# Shaping a nanobody against a bacterial archease domain-containing protein

The target is an archease domain-containing protein from bacteria, possibly a single domain of it: MTHDTYKYRFDESVPAQELEDTFMLAMLAVESLHGRSRVRMESRFNLDKARRTCVIDASTDVGSDLARIFTGFATKEYGERSVLIERSQPSGCACASKHRVAPAAEAGVAV

The starting binder is a nanobody, numbered sequentially along its chain: QVQLVESGGGLVQAGGSLRLSCAASRRNDSINAMAWFRQAPGKEREFVAKIYWRYNLTTYGDSVKGRFTISRDNAEYLVYLQMDSLKPEDTAVYYCAASNSYLGTFRPGTYQYWGQGTQVTVSS

Folding the sequences together gives this model.
């Protein structure tokens, strides 16, 4: 079974600090919902501010909430045209695309 | 009350390296970010690097990006600053700081806990 992920690419006009603050605001919101211990243990993501990319593992409730909240914050803050969002879902899910190969997409540090 | 203690400062020739350490006196679950700032004579404190403790998420000031690396110990609140390719312009007192905040952590004013500072001198 492959994982469910959200992949983000941000326009160069989005400042790296604003991107970081938006992501951390989403993280704080998720911690408020699930507790700091669970979020630390279950969240998996890579935020590359230099490349303006983000990958969030949405395979858990924590990861799914993080991705949904971050998406909402980012699109409201920067506008939908400033971010490209791509979701990969597990094979065999009714939501999954047959055109995707969904390997583990991991490029960074998990705590 | 958290106390921060820096170590590892000293005199080094340009092109050299130093590693600074910062130790917290006690665990504090409220700390979300730890950072290094520096202050050269006659200048304001300058952001150098920061790390969000729980997520190992790091950010660097433009003047040190690619040369400095911030990292943390997996144990308590212990933070390192590896400084490579040092330049005379890096000469300053380096301060370790810690914050309970997630946001605005580029600014010194968001940091509640500060060390006494350690001198780094880079000779030409």
């Amino acid at each position: 079974m492959t994982h469910d992920t959200y992949k983000y690419r941000f326009d160069e006009s989005v400042p790296a600090q604003e991107l970081e603050d938006t992501f951390m605001l989403a993280m704080l919101a998720v911690e408020s919902l699930h507790g700091r211990s669970r979020v630390r243990m279950e969240s998996r993501f890579n935020l590359d501010k230099a490349r303006r990319t983000c990958v969030i593992d949405a395979s858990t409730d924590v990861g799914s909430d993080l991705a949904r909240i971050f998406t909402g914050f980012a699109t409201k803050e920067y506008g939908e045209r400033s971010v490209l969002i791509e979701r990969s879902q597990p094979s065999g899910c009714a939501c999954a695309s047959k055109h995707r190969v969904a390997p583990a997409a991991e490029a960074g540090v998990a705590v | 009350q958290v106390q921060l203690v820096e170590s590892g400062g000293g005199l080094v020739q340009a092109g050299g390296s130093l590693r600074l350490s910062c130790a917290a006196s006690r665990r504090n679950d409220s700390i979300n970010a730890m950072a290094w700032f520096r202050q050269a004579p006659g200048k304001e404190r300058e952001f150098v690097a920061k790390i969000y403790w729980r997520y190992n998420l790091t950010t660097y000031g433009d003047s040190v990006k690619g040369r400095f690396t911030i990292s943390r110990d997996n144990a308590e609140y212990l933070v390192y600053l590896q400084m490579d390719s040092l330049k005379p312009e890096d000469t300053a007192v380096y301060y370790c700081a810690a914050s309970n905040s997630y946001l605005g952590t580029f600014r010194p004013g968001t940091y509640q806990y500060w060390g006494q500072g350690t001198q780094v001198t880079v000779s030409s």

Nothing here was measured: all structures and outcomes come from a structure prediction model.

## CDR2 and the target surface around R40

True or false: R54Y would boost the binder's predicted affinity for the target? True, predicted affinity goes up. The binder's R54, in CDR2, lies against target R36, bringing positive charges close together. The new tyrosine rests on target R40 instead, while binder N32 gains a hydrogen bond to R40 and binder Y55 gains contact with target M24. A neutral ring probably suits this arginine-rich patch because it can lie along an arginine without repelling it. This variant becomes the current lead.

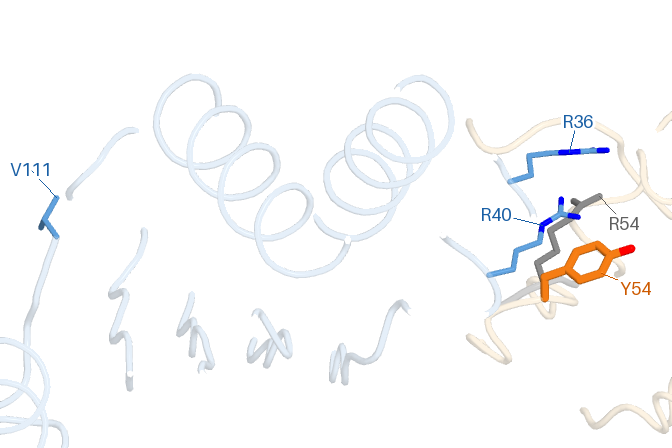
R54Y is shown near target R36 and R40, with the old side chain gray, the new one orange and the target's residues blue. Here and below, any dashes link polar atoms that lie close in one sampled model; some don't hold up in repeat predictions, and the text doesn't count them.

Does the Y55I variant improve predicted binding over the current lead? No, it is a large regression. The binder's Y55 nestles among target M24, M27, V39, R40 and F45 and forms a hydrogen bond with E31. Isoleucine reaches only M24, M27 and F45. Nearby, binder Y54 shifts from target R40 to R36, and binder N32 and T58 lose their hydrogen bonds, although Y52 gains one to target E20. The shorter, branched side chain seems unable to fill the pocket, so Y55 stays.

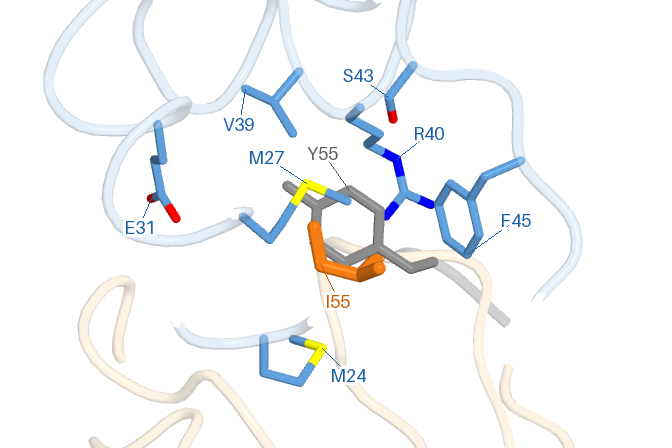
Y55I is shown among target M24, M27, E31, V39, R40 and F45.

Is Y54F expected to increase affinity? No; little or no change is expected. Phenylalanine leans on target R40 just as tyrosine does, which suggests that the ring makes the useful contact and the hydroxyl adds little. The current lead keeps Y54.

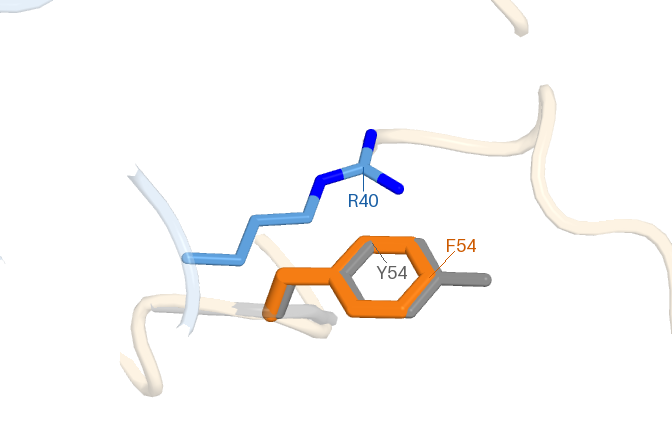
Y54F is shown beside target R40.

Is modelled binding tighter, looser or the same with Y55F+T58V+G104T? Looser. The binder's F55 still meets target M27, V39 and F45, but it loses M24 and R40 and has no hydroxyl to offer E31. Binder N32 also loses its bond to target R40. The hydrogen bond from binder position 58 to target K49 runs through the backbone and survives, while position 104, in CDR3, grazes target D21 before and after. The missing hydroxyl is a plausible cause, though the three edits cannot be separated. None is kept.

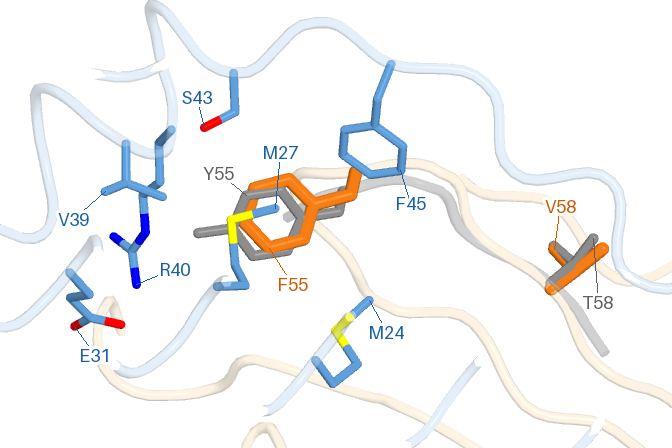
Y55F+T58V is shown with target M24, M27, E31, V39, R40 and F45.

True or false: Y54M+G104T would raise computed affinity? False; it falls sharply. In the current lead, Y54 lies on target R40 and G104 just brushes target D21. The variant cannot be placed reliably on the target, so there are no new contacts to compare. A flexible methionine may be a poor substitute for a flat ring, threonine may strain CDR3, or both. The pair is dropped.

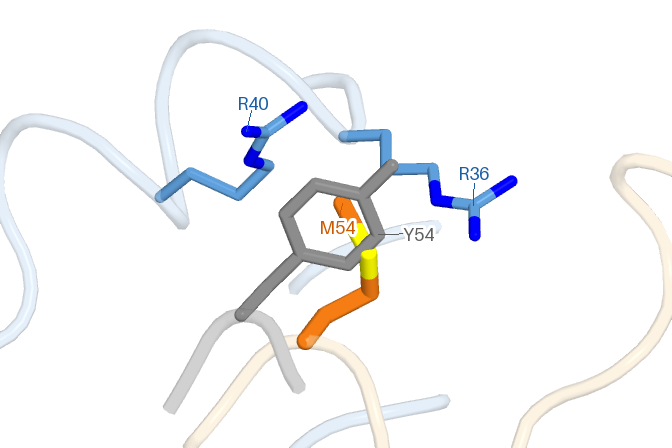
Y54M is shown near target R36 and R40.

Does K50Y+Y55L represent an improvement in predicted binding? No, a severe regression, with no dependable bound arrangement. In CDR2, the binder's K50 forms a salt bridge with target E20, which a neutral tyrosine cannot reproduce. Leucine at binder position 55 lacks both the ring that fills the pocket and the hydroxyl that reaches target E31. Either loss could matter, and the current lead is unchanged.

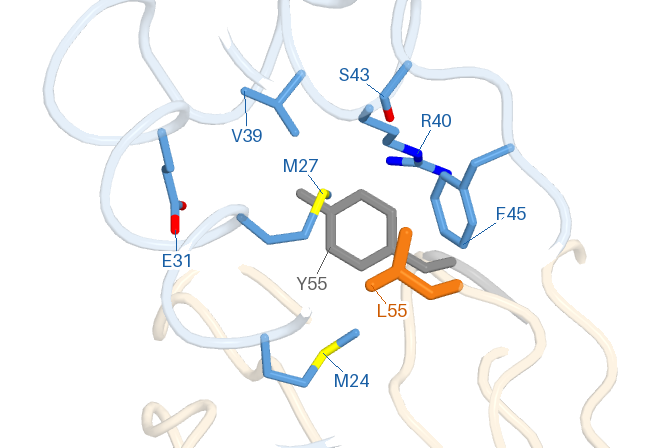
Y55L is shown among target M24, M27, E31, V39, R40 and F45.

## CDR3 and the rim of the interface

Is T110D expected to increase the binder's affinity? No; a decrease is expected. This CDR3 position makes no lasting contact with the target as either threonine or aspartate. Elsewhere, binder Y55 gains contact with target E31, and binder N32 loses its hydrogen bond to target R40. These shifts do not clearly explain the result. T110 stays.

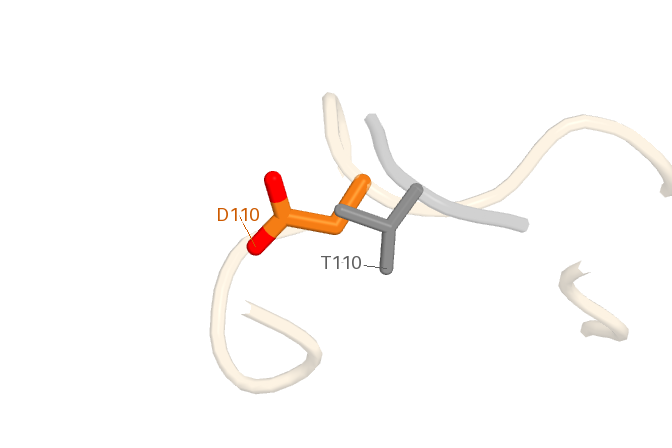
T110D is shown with no target residue close enough to draw.

What is your verdict on W53I+F106L: tighter, looser or the same predicted binding? Tighter. Binder position 53, in CDR2, has no persistent target contact before or after. In CDR3, L106 sits against target Q17 as phenylalanine did, so a smaller hydrophobic side chain appears sufficient there. The contacts do not explain the gain, and neither edit can take the credit alone. The bond from binder N32 to target R40 disappears here too, suggesting that it is dispensable. Both edits join the current lead.

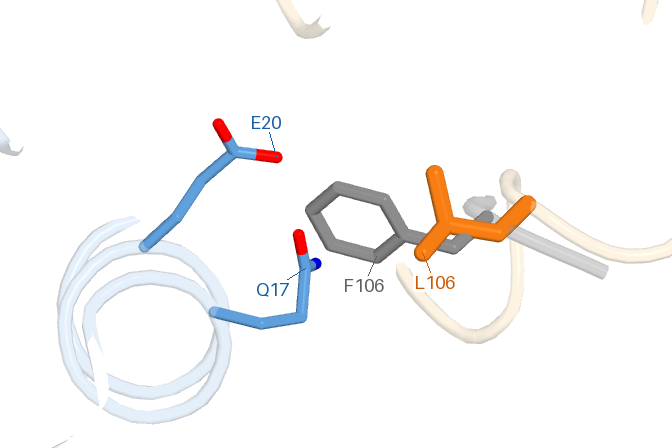
F106L is shown near target Q17 and E20.

True or false: R107K would boost predicted affinity? False; it stays about level. Neither side chain steadily engages the target from this CDR3 position, and the swap preserves the positive charge, which may be why it matters so little. The current lead keeps R107.

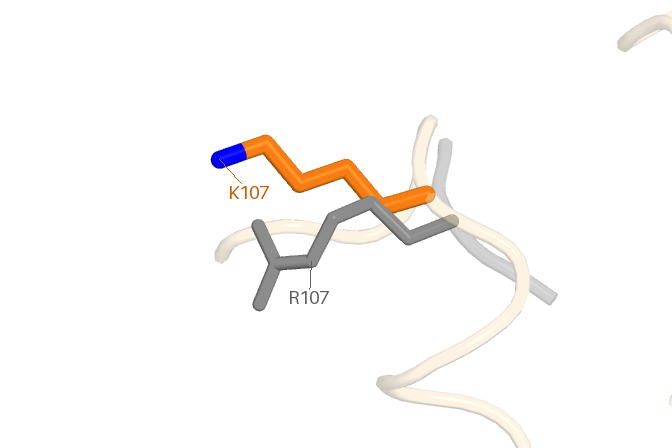
R107K is shown with no target residue within drawing distance.

## The loops along the target helix bearing M24

Does the N32R+Y55N variant improve modelled binding? No, it is far worse, and no trustworthy complex emerges. The binder's N32, in CDR1, only skims target M24, and an arginine there could bring positive charge near target R40. Asparagine at binder position 55 can form hydrogen bonds, but is probably too short and polar to replace a ring among target M24, M27, V39 and F45. Either edit may be responsible, and both are discarded.

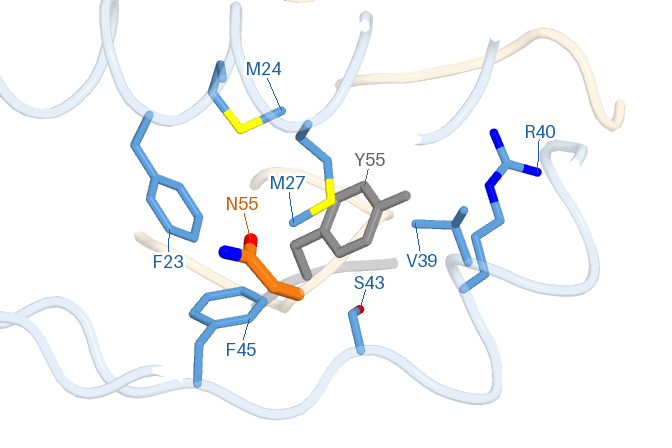
Y55N is shown with the variant laid onto the earlier design's pose, near target F23, M24, M27, V39, R40 and F45.

Is Y52L expected to strengthen binding? No; weaker binding is expected. Leucine at this CDR2 position touches target E20 and M24, as tyrosine does. Binder L103 gains contact with target M24, while binder D29 loses its backbone hydrogen bond to target R40. Having the same neighbours does not guarantee the same fit: the flat ring may seat the binder better against the helix. Y52 stays.

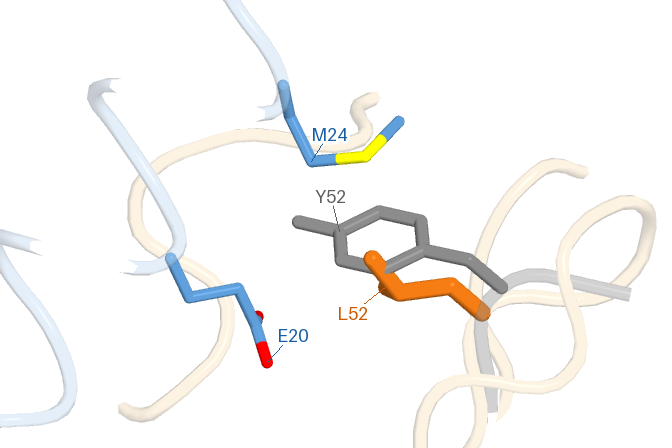
Y52L is shown beside target E20 and M24.

Would you call predicted binding tighter, looser or the same for I31G+L57T+Y102G? Much looser. In CDR3, the binder's Y102 covers target M24, L28 and E31 and hydrogen-bonds to E31, whereas glycine hardly reaches M24 and L28. In CDR2, L57T trades hydrophobic contact with target F23, F45 and L47 for a hydrogen bond to target E20. In CDR1, I31G removes a faint touch on target R40.

The surrounding contacts rearrange as well. Binder K50 and Y52 gain polar contacts with target D21 and binder T59 meets target Q17, while binder D29 loses its bond to R40 and binder L103 leaves D21. The new contacts apparently cannot make up for the lost hydrophobic ones, though each edit's share is unknown. None is carried forward.

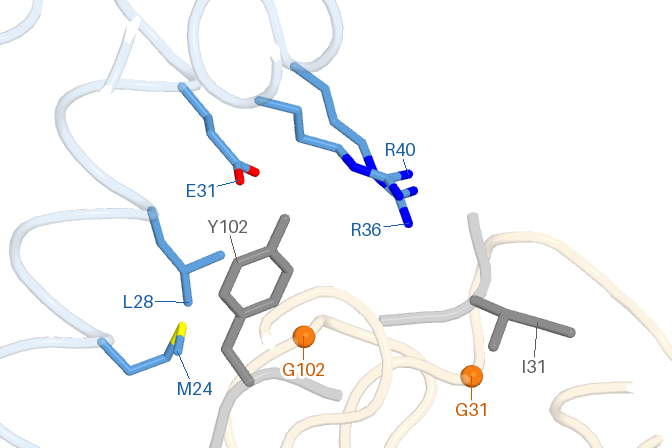
I31G+Y102G is shown with target M24, L28, E31, R36 and R40.

True or false: N28D+N56G+L103E would lift computed affinity? True, it rises. Binder positions 28, in CDR1, and 56, in CDR2, make no sustained target contact in either form. In CDR3, L103 rests on target D21; glutamate keeps that contact and adds target L25, but places its negative charge near that of D21. The added contact might outweigh the repulsion, or glycine might ease the CDR2 turn, but no variant isolates these effects. All three edits enter the current lead.

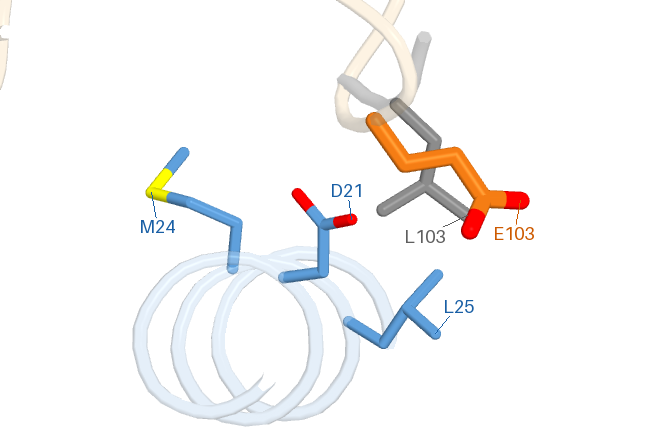
L103E is shown near target D21, M24 and L25.

Does G104V represent an improvement in predicted binding? No, a steep regression. The binder's G104 lightly touches target D21, and valine makes a similarly faint contact with target Q17 instead, which hardly explains so large a drop. Glycine allows backbone shapes that branched side chains resist, and CDR3 may need such a shape. That would also fit the losses in both variants containing G104T. G104 stays.

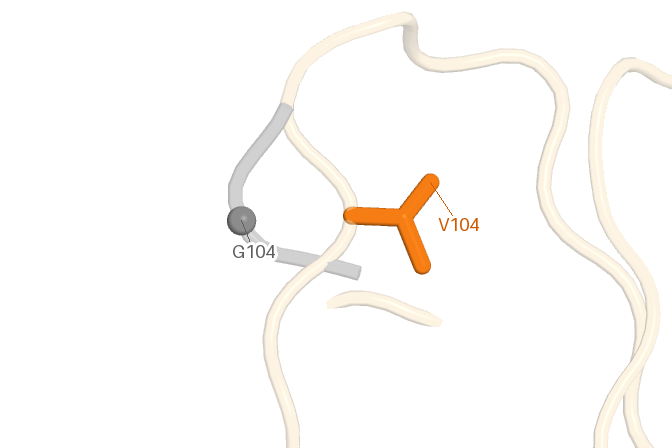
G104V is shown with no target residue near enough to appear.

## CDR2 and the target strand bearing F45 and L47

Is L57F expected to increase affinity for the target? No; a large decrease is expected. The binder's L57 fits against a hydrophobic patch formed by target F23, F45 and L47. With phenylalanine, the prediction settles on no convincing placement. Since the side chain remains hydrophobic, the likely problem is the size and shape of the rigid ring. The current lead keeps L57.

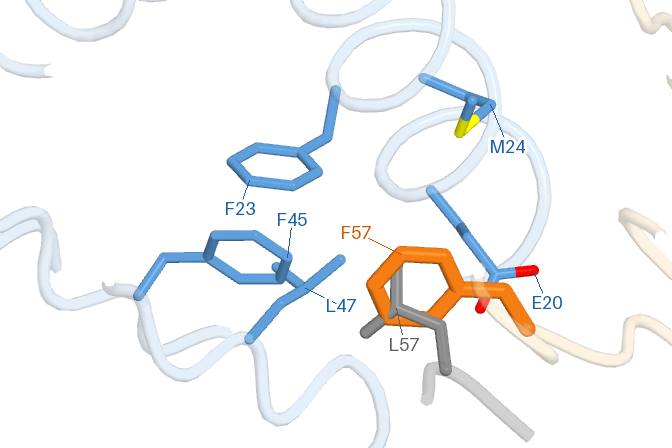
L57F is shown with target E20, F23, M24, F45 and L47.

What is your verdict on Y55K+T58I: tighter, looser or the same modelled binding? Far looser, and the binder's position on the target becomes uncertain. Lysine might in principle pair with target E31, but it replaces the ring of binder Y55 with a positive charge in a largely hydrophobic pocket beside target R40. Binder T58 bonds to target K49 through the backbone, a link that valine preserved earlier. Y55K is therefore the likelier cause, although it is not tested alone. Neither edit is kept.

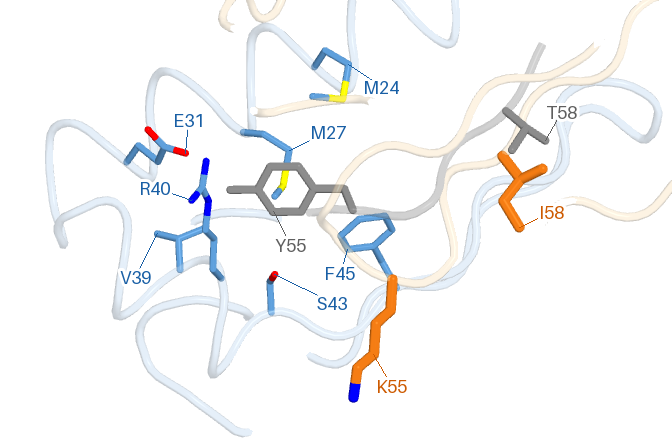
Y55K+T58I is shown with target M24, M27, E31, V39, R40 and F45.

## The interface as a whole

The best design carries N28D+W53I+R54Y+N56G+L103E+F106L and is predicted, with a confidently modelled interface, to bind far better than the starting nanobody: QVQLVESGGGLVQAGGSLRLSCAASRRDDSINAMAWFRQAPGKEREFVAKIYIYYGLTTYGDSVKGRFTISRDNAEYLVYLQMDSLKPEDTAVYYCAASNSYEGTLRPGTYQYWGQGTQVTVSS

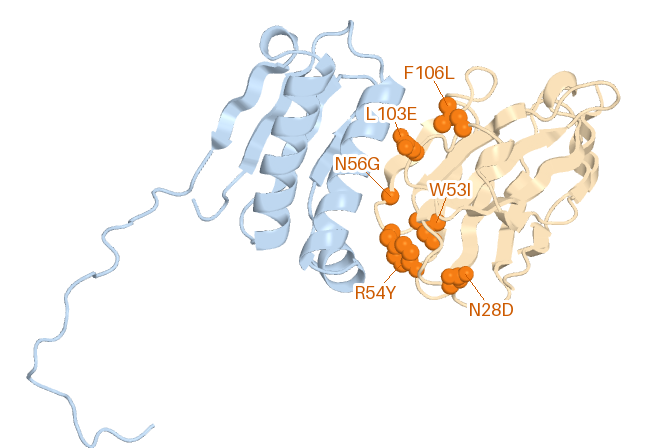
The whole final complex is shown with the target pale blue, the binder pale orange and the side chains that differ from the start as orange spheres.

The predictions favor a binder that covers the target's hydrophobic surface with closely fitting side chains. Tyrosine is preferred at binder position 55, with its ring among target M24, M27, V39, R40 and F45 and its hydroxyl bonded to E31; every variant that replaces it fares worse. Leucine suits binder position 57, against target F23, F45 and L47, and tyrosine does better than leucine at 52. At binder position 54, beside the target's arginines, tyrosine and phenylalanine serve about equally well.

The favored design also keeps binder Y102 across target M24, L28 and E31, and binder K50 paired with target E20, though both are changed only alongside other edits. Hydrogen bonds from binder D29, T58 and T59 complete the interface, together with the contacts of E103 and L106, whose individual benefits remain unresolved.

The predictions argue against arginine at binder position 54, a smaller or charged replacement at 55, a bulky ring at 57, and a branched side chain in place of glycine at 104.